An isoleucine on a β-strand sits at the heart of this binding site, offering a partner both a greasy side chain and a backbone to hydrogen-bond with. It belongs to our target, a PepSY domain-containing protein from a Clostridiales bacterium, and the partner is an 88-residue minibinder. All structures and binding effects here are computed, and none has been measured.

Target sequence: MKTILNKYEALKAALEELGLDAETSRVLSLEYRGAYCEVVISTEWLNYDCYIDRVTGELAGIDTMPQEDPEAFEGDLCAELLREEEKAA

Starting binder: MRSSYRRIARLLLPLLPIVAEVIRENEELSEEELKEKIKELTEEHVKEYGLEVESVSKKGGYTINLSDGITIYVNPNGPFSFSIPPRQ

Predicted complex (target, then binder):
Amino acid sequence: MKTILNKYEALKAALEELGLDAETSRVLSLEYRGAYCEVVISTEWLNYDCYIDRVTGELAGIDTMPQEDPEAFEGDLCAELLREEEKAA
Amino acid sequence: MRSSYRRIARLLLPLLPIVAEVIRENEELSEEELKEKIKELTEEHVKEYGLEVESVSKKGGYTINLSDGITIYVNPNGPFSFSIPPRQ
């Protein structure tokens, strides 16, 4: 029986919904917001502040912001974080 | 049924630089003329997803308000962005 997505599953869903490459995207924040997980992803061009429905894994909303400075391109590489989570499972 | 947010987000990402280029190519137009051109261009790209342009306004950059509360912001030389509100 499918359970409510955890924040790492929500991150994977966000990347798939937006067509973002885990090898070039970094995660800034993963926060539970009730029925949603707020996933903040940084890329070279845009920062994505998106909401993932924790039951369905679908994109439920998004605000984007321009990437203003390469120094703001921080956070954990999504591919590395997801690989580490899979090993710990 | 309405289009998924996945499809809308994937549409909007490439649309933003296209709108910026149209603004740059048409600097000689009046604000009213440019707003109408932006509206026509945007409607052409979003109509198959069941969206309409509700307004185009200028306050610094251009803000394009679509149906369903979707907002696009474009400066001709960047930055640009968009917002799709969560559904209830």

That isoleucine is the target's Ile62. The binder's fourth strand runs alongside it, with Phe82 and Ile84 pairing backbone to backbone with target Thr64 and Ile62. The binder's first helix brings Tyr5, Arg6, Arg10 and Leu13 to the surrounding surface. Every swap below is in the binder, and each mutant is built from and compared with the reference, the best design so far.

What does R10T do in the first helix?

Result: The predicted effect is negative. Binder Arg10 hydrogen-bonds to the backbone of target Glu16 and Glu17, and with threonine there the binder cannot be placed reliably. Threonine is probably too short to reach those backbone oxygens. The starting design remains the reference.

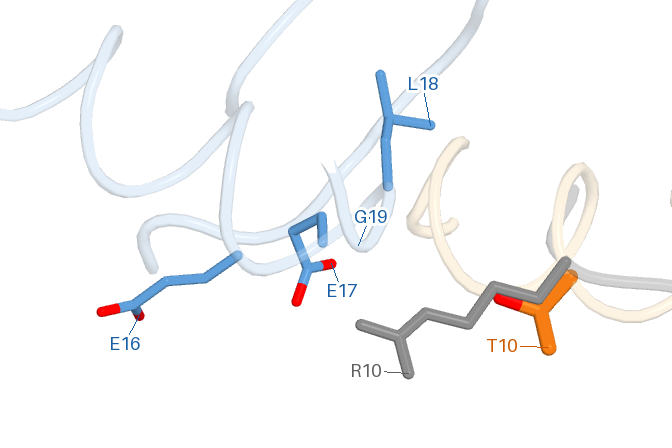
R10T laid onto the earlier design's pose, with the old side chain gray, the new one orange, and target Glu16, Glu17, Leu18 and Gly19 blue. Dashes in these pictures mark polar contacts in a single prediction; the text follows the consensus of the predictions, so the two can differ.

How does P86I fare, in the loop after the fourth strand?

Result: This swap has a positive predicted effect and joins the reference. Binder Pro86 only grazes target Ala60 and Gly61, whereas isoleucine rests against target Tyr36 and Tyr51. A larger, branched hydrocarbon seems well suited to covering these aromatic rings.

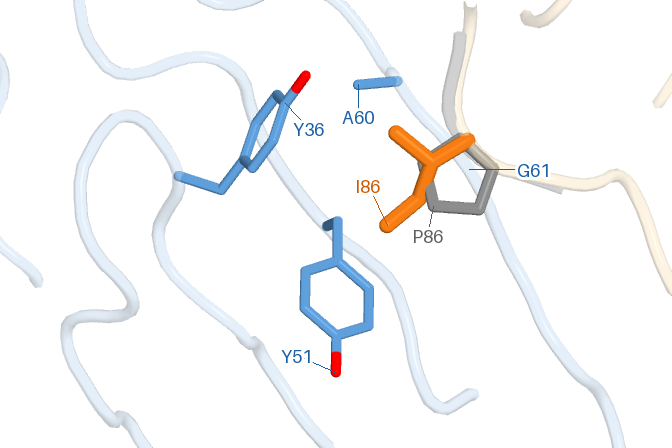
P86I with target Tyr36, Tyr51, Ala60 and Gly61.

What about P17R, farther along the first helix?

Result: The prediction is negative, so proline stays. Binder Pro17 lies against target Trp45, while arginine finds no lasting partner, and binder Leu13 also loses touch with target Tyr48. Proline's compact ring may fit the tryptophan better than a flexible, charged chain does.

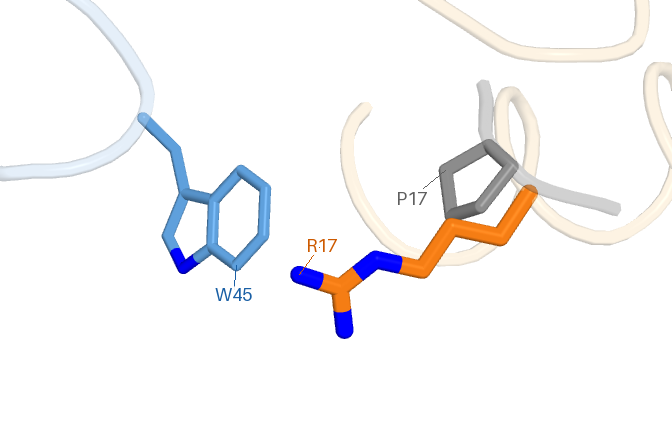
P17R beside target Trp45.

What happens with F82Q, in the fourth strand?

Result: The predicted effect is strongly negative, and the swap is dropped. Besides its backbone pairing, binder Phe82 presses against target Ile62 and Thr64. The glutamine mutant has no dependable binding position. Glutamine could make the same backbone bonds, so the missing aromatic ring is the likelier cause.

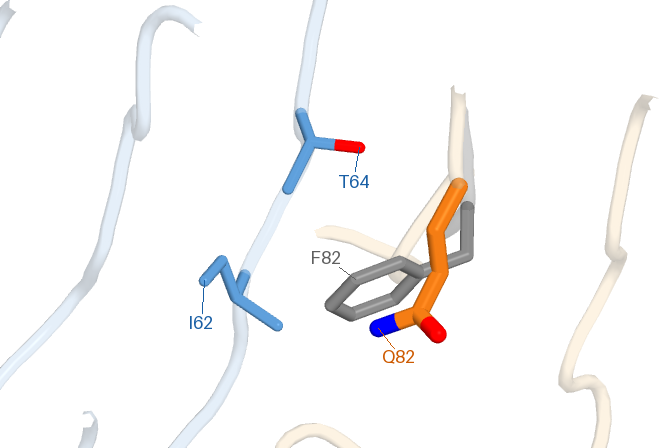
F82Q laid onto the earlier design's pose, with target Ile62 and Thr64.

How does the design respond to R87I, in its C-terminal loop?

Result: A large negative effect is predicted, and arginine is kept. Binder Arg87 merely brushes target Tyr36 and Ala60, yet the arrangement of the complex becomes uncertain with isoleucine. Such light contacts do not explain the loss.

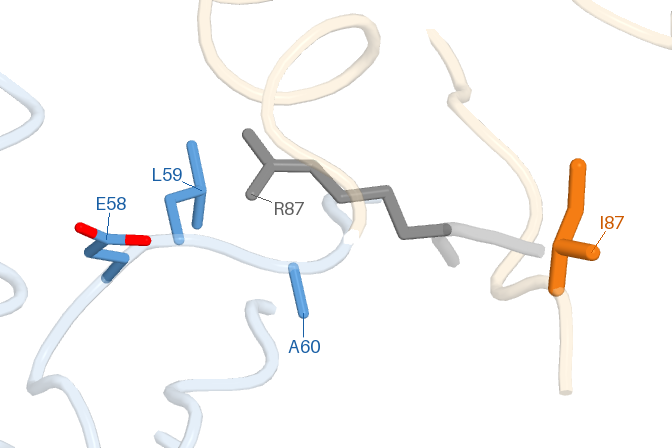
R87I near target Glu58, Leu59 and Ala60.

What comes of P79K, in the fourth strand?

Result: The predicted effect is positive, making this mutant the reference. Lysine keeps proline's contact with target Pro66 and adds a salt bridge to target Glu68, while binder Ser81 gains contact with target Met65. Lysine appears to do two jobs, packing with its hydrocarbon stem and meeting an acidic loop with its charged tip.

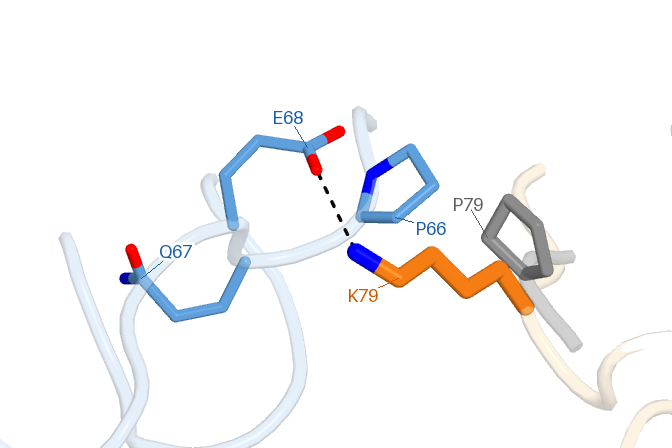
P79K with target Pro66, Gln67 and Glu68.

What does R6K/I84V do, changing helix and strand together?

Result: The pair is strongly negative in the prediction and is discarded. Binder Arg6 leans on target Glu17 and forms a salt bridge with it, while binder Ile84 both pairs with and packs against target Ile62. The mutant has no convincing docked arrangement. Both swaps preserve chemical character, so reach or shape may matter, but either could be responsible.

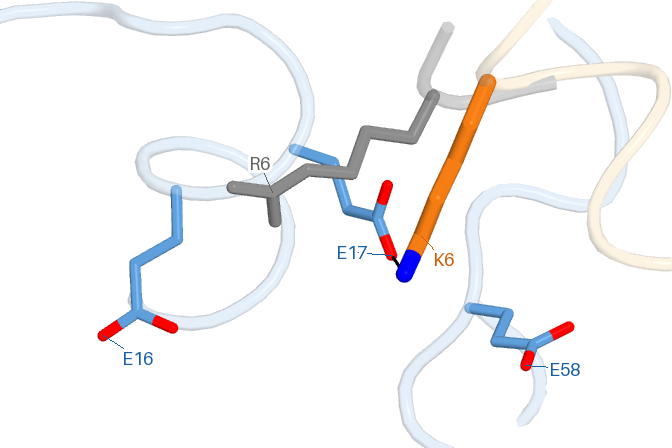
R6K with target Glu16, Glu17 and Glu58.

And R10I/L13A, both in the first helix?

Result: Here too the predicted effect is large and negative, leaving the reference as it is. Isoleucine's side chain cannot donate Arg10's hydrogen bonds to target Glu16 and Glu17, and alanine lacks the bulk that Leu13 sets against target Tyr48. The binder's placement becomes unreliable, though the share due to each swap is unknown.

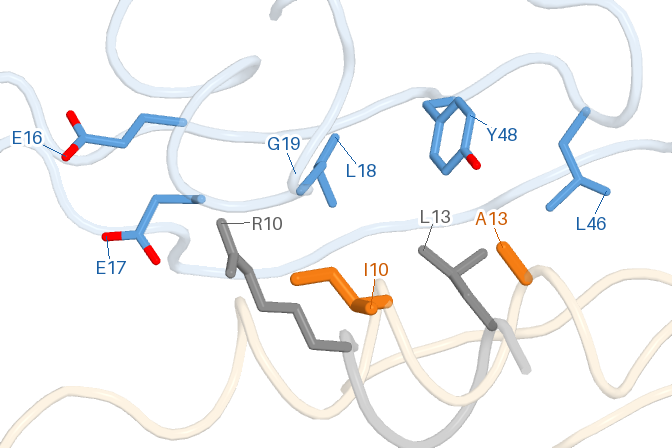
R10I/L13A with target residues including Glu16, Glu17, Leu46 and Tyr48.

Where does R10H/I86L take the design?

Result: The predicted effect is strongly negative, and neither swap is kept. Binder His10 bonds to the backbone of target Glu17 but not Glu16, and binder Leu13 slips away from target Tyr48. Binder Leu86 still meets target Tyr36 and Tyr51, and adds Ala60. The lost contacts point toward the helix, although a cost from leucine cannot be excluded.

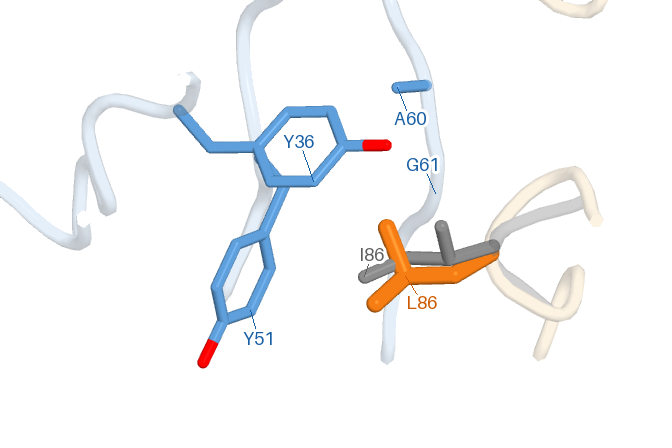
I86L with target Tyr36, Tyr51, Ala60 and Gly61.

What about Y5N/K58F, in the first helix and first strand?

Result: A large positive effect is predicted, and both swaps enter the reference. Binder Tyr5 lies across target Leu59, Ala60 and Gly61. Asparagine still touches Leu59 and now hydrogen-bonds to the backbone of Leu59 and Ala60. Small residues such as alanine and glycine leave backbone accessible, which may suit a short polar partner. Binder position 58 has no persistent target contact before or after, so Asn5 is the more plausible contributor, but no mutant separates them.

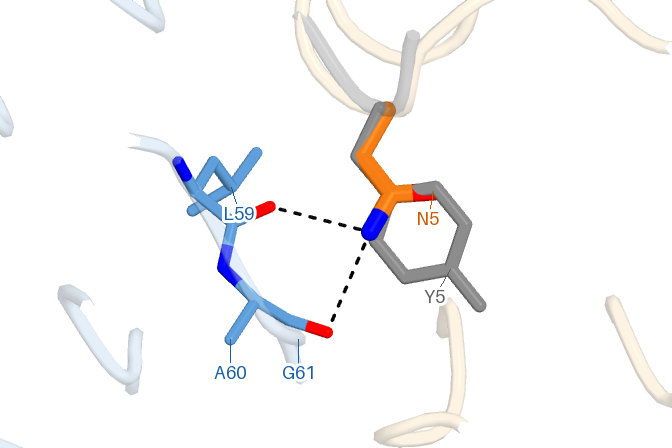
Y5N with target Leu59, Ala60 and Gly61.

What does S3A do in the N-terminal loop?

Result: The predicted effect is neutral, and serine stays. Neither residue holds a contact with the target, so the hydroxyl presumably has little to do at the interface.

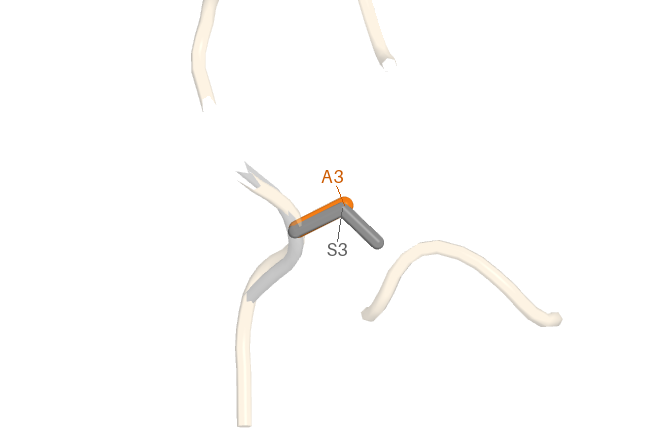
S3A, with no target residue close enough to draw.

How does K37R fare in the second helix?

Result: The prediction is essentially unchanged, as is the reference. The swap preserves a positive charge at a position where neither side chain steadily engages the target.

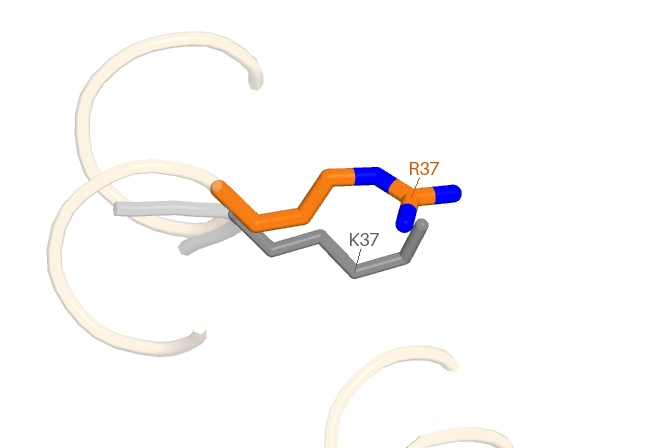
K37R, with no target residue near enough to show.

What happens with N75Q, in the third strand?

Result: This mutant is predicted to be about level with the reference and is not adopted. Glutamine extends the amide by one carbon, but like asparagine it finds no regular partner on the target.

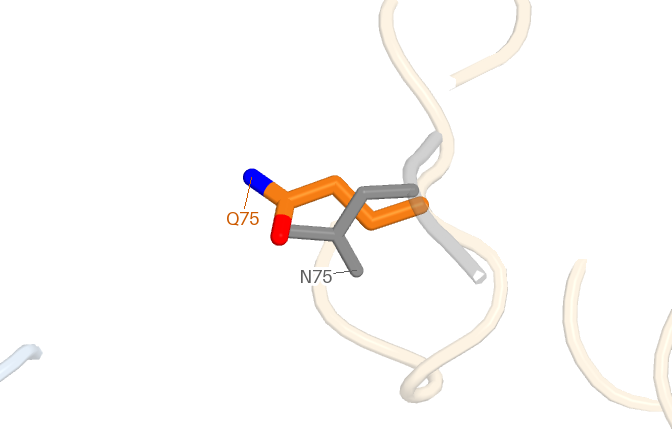
N75Q, with no target residue within drawing range.

What follows from N5K/L13I, in the first helix?

Result: The predicted effect is strongly negative, so both swaps are dropped. Binder Lys5 touches target Leu59 and Ala60 and keeps the hydrogen bond to Ala60's backbone, but loses the one to Leu59. Binder Ile13 still meets target Tyr48. The missing bond, the added charge or isoleucine's different branching could each contribute, and the pair cannot tell us which does.

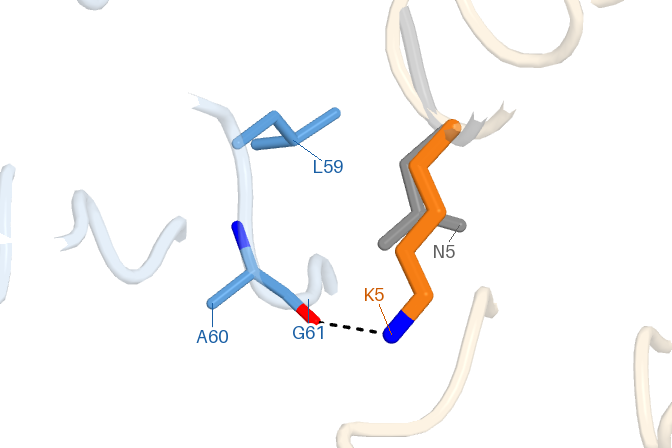
N5K with target Leu59, Ala60 and Gly61.

How does R10G/I86L compare?

Result: It comes out negative in the prediction and is set aside. Binder Gly10 has no side chain to bond with target Glu16 and Glu17. Binder Leu86 contacts target Tyr36, Tyr51 and Ala60, just as Ile86 does in the current reference. Losing arginine is the likelier explanation, in line with R10T, though I86L is not tested alone.

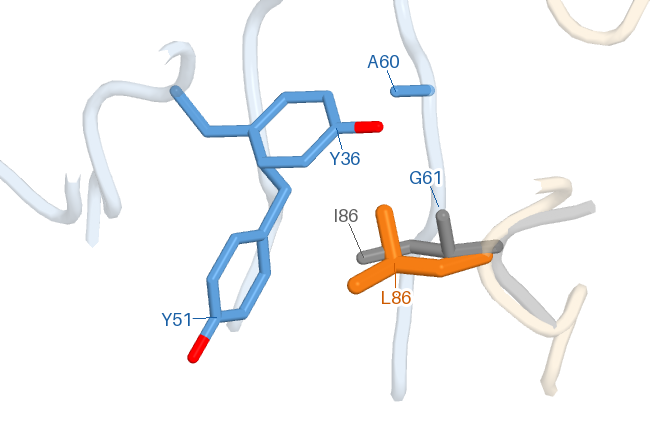
I86L beside target Tyr36, Tyr51, Ala60 and Gly61.

What does F82Y do in the fourth strand?

Result: The predicted effect is neutral, and phenylalanine remains. Tyrosine preserves the packing against target Ile62 and Thr64 and the hydrogen bonds to Thr64. Meanwhile, binder Leu13 trades target Tyr48 for Leu46. Set beside F82Q, this suggests that the ring matters and that an added hydroxyl is tolerated.

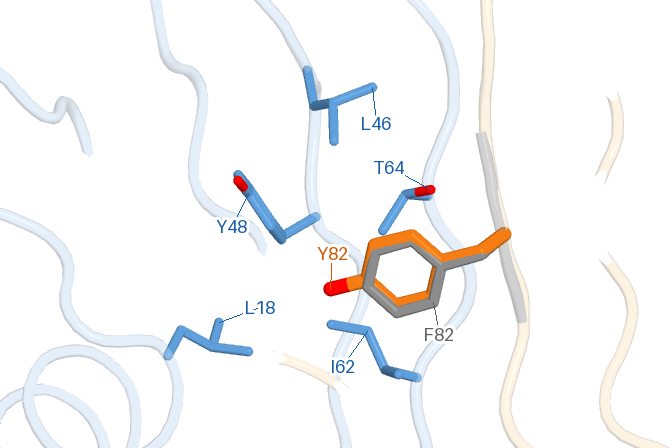
F82Y with target Leu18, Leu46, Tyr48, Ile62 and Thr64.

What about F80L/F82W, in the same strand?

Result: Together they have a strongly negative predicted effect and are not kept. In the reference, binder Phe80 rests on target Leu46, and Phe82 on target Ile62 and Thr64. The mutant cannot be positioned with any certainty. Tryptophan may be too bulky, or leucine may cover too little surface, but the two changes cannot be disentangled.

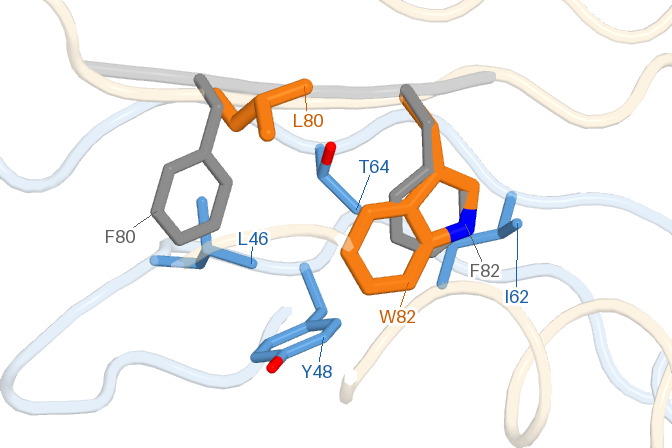
F80L/F82W with target Leu46, Tyr48, Ile62 and Thr64.

The best design overall carries Y5N/K58F/P79K/P86I. Its predicted binding is far better than that of the start, and its interface is modelled with confidence.

Final binder: MRSSNRRIARLLLPLLPIVAEVIRENEELSEEELKEKIKELTEEHVKEYGLEVESVSFKGGYTINLSDGITIYVNPNGKFSFSIPIRQ

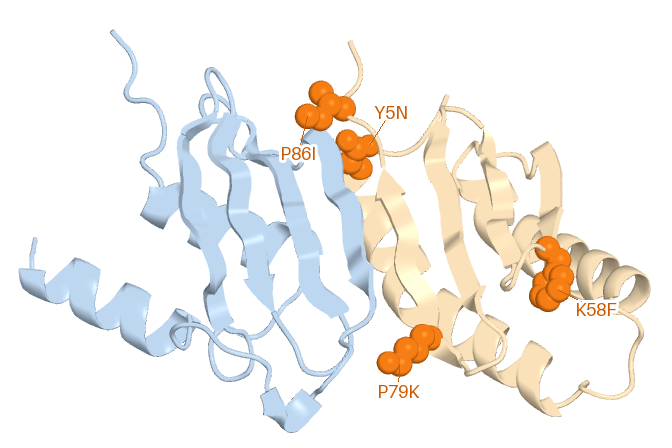
The final complex, with the target pale blue, the binder pale orange and the side chains that differ from the start as orange spheres.

For this target, the predictions favor a binder strand that pairs with the backbone of target Ile62 and Thr64 and covers the neighboring surface with hydrophobic side chains. In the binder, that means Phe80, Ile84, and phenylalanine or tyrosine at 82. At one end of the strand they favor binder Lys79, reaching target Glu68, and just beyond the other, binder Ile86 against target Tyr36 and Tyr51.

On the binder's first helix, the favored polar residues bond to the target's backbone: Arg10 to Glu16 and Glu17, and Asn5, whose gain comes jointly with Phe58, to Leu59 and Ala60. Binder Arg6 supplies a salt bridge to target Glu17, while binder Leu13 and Pro17 offer nonpolar surface to target Tyr48 and Trp45.

The predictions argue against replacing binder Arg10, and against glutamine at 82, arginine at 17 or isoleucine at 87. Even mild-looking pairs at the interface, such as R6K/I84V and F80L/F82W, carry large predicted costs, whereas conservative swaps at binder positions 3, 37 and 75, which make no lasting target contact, change little.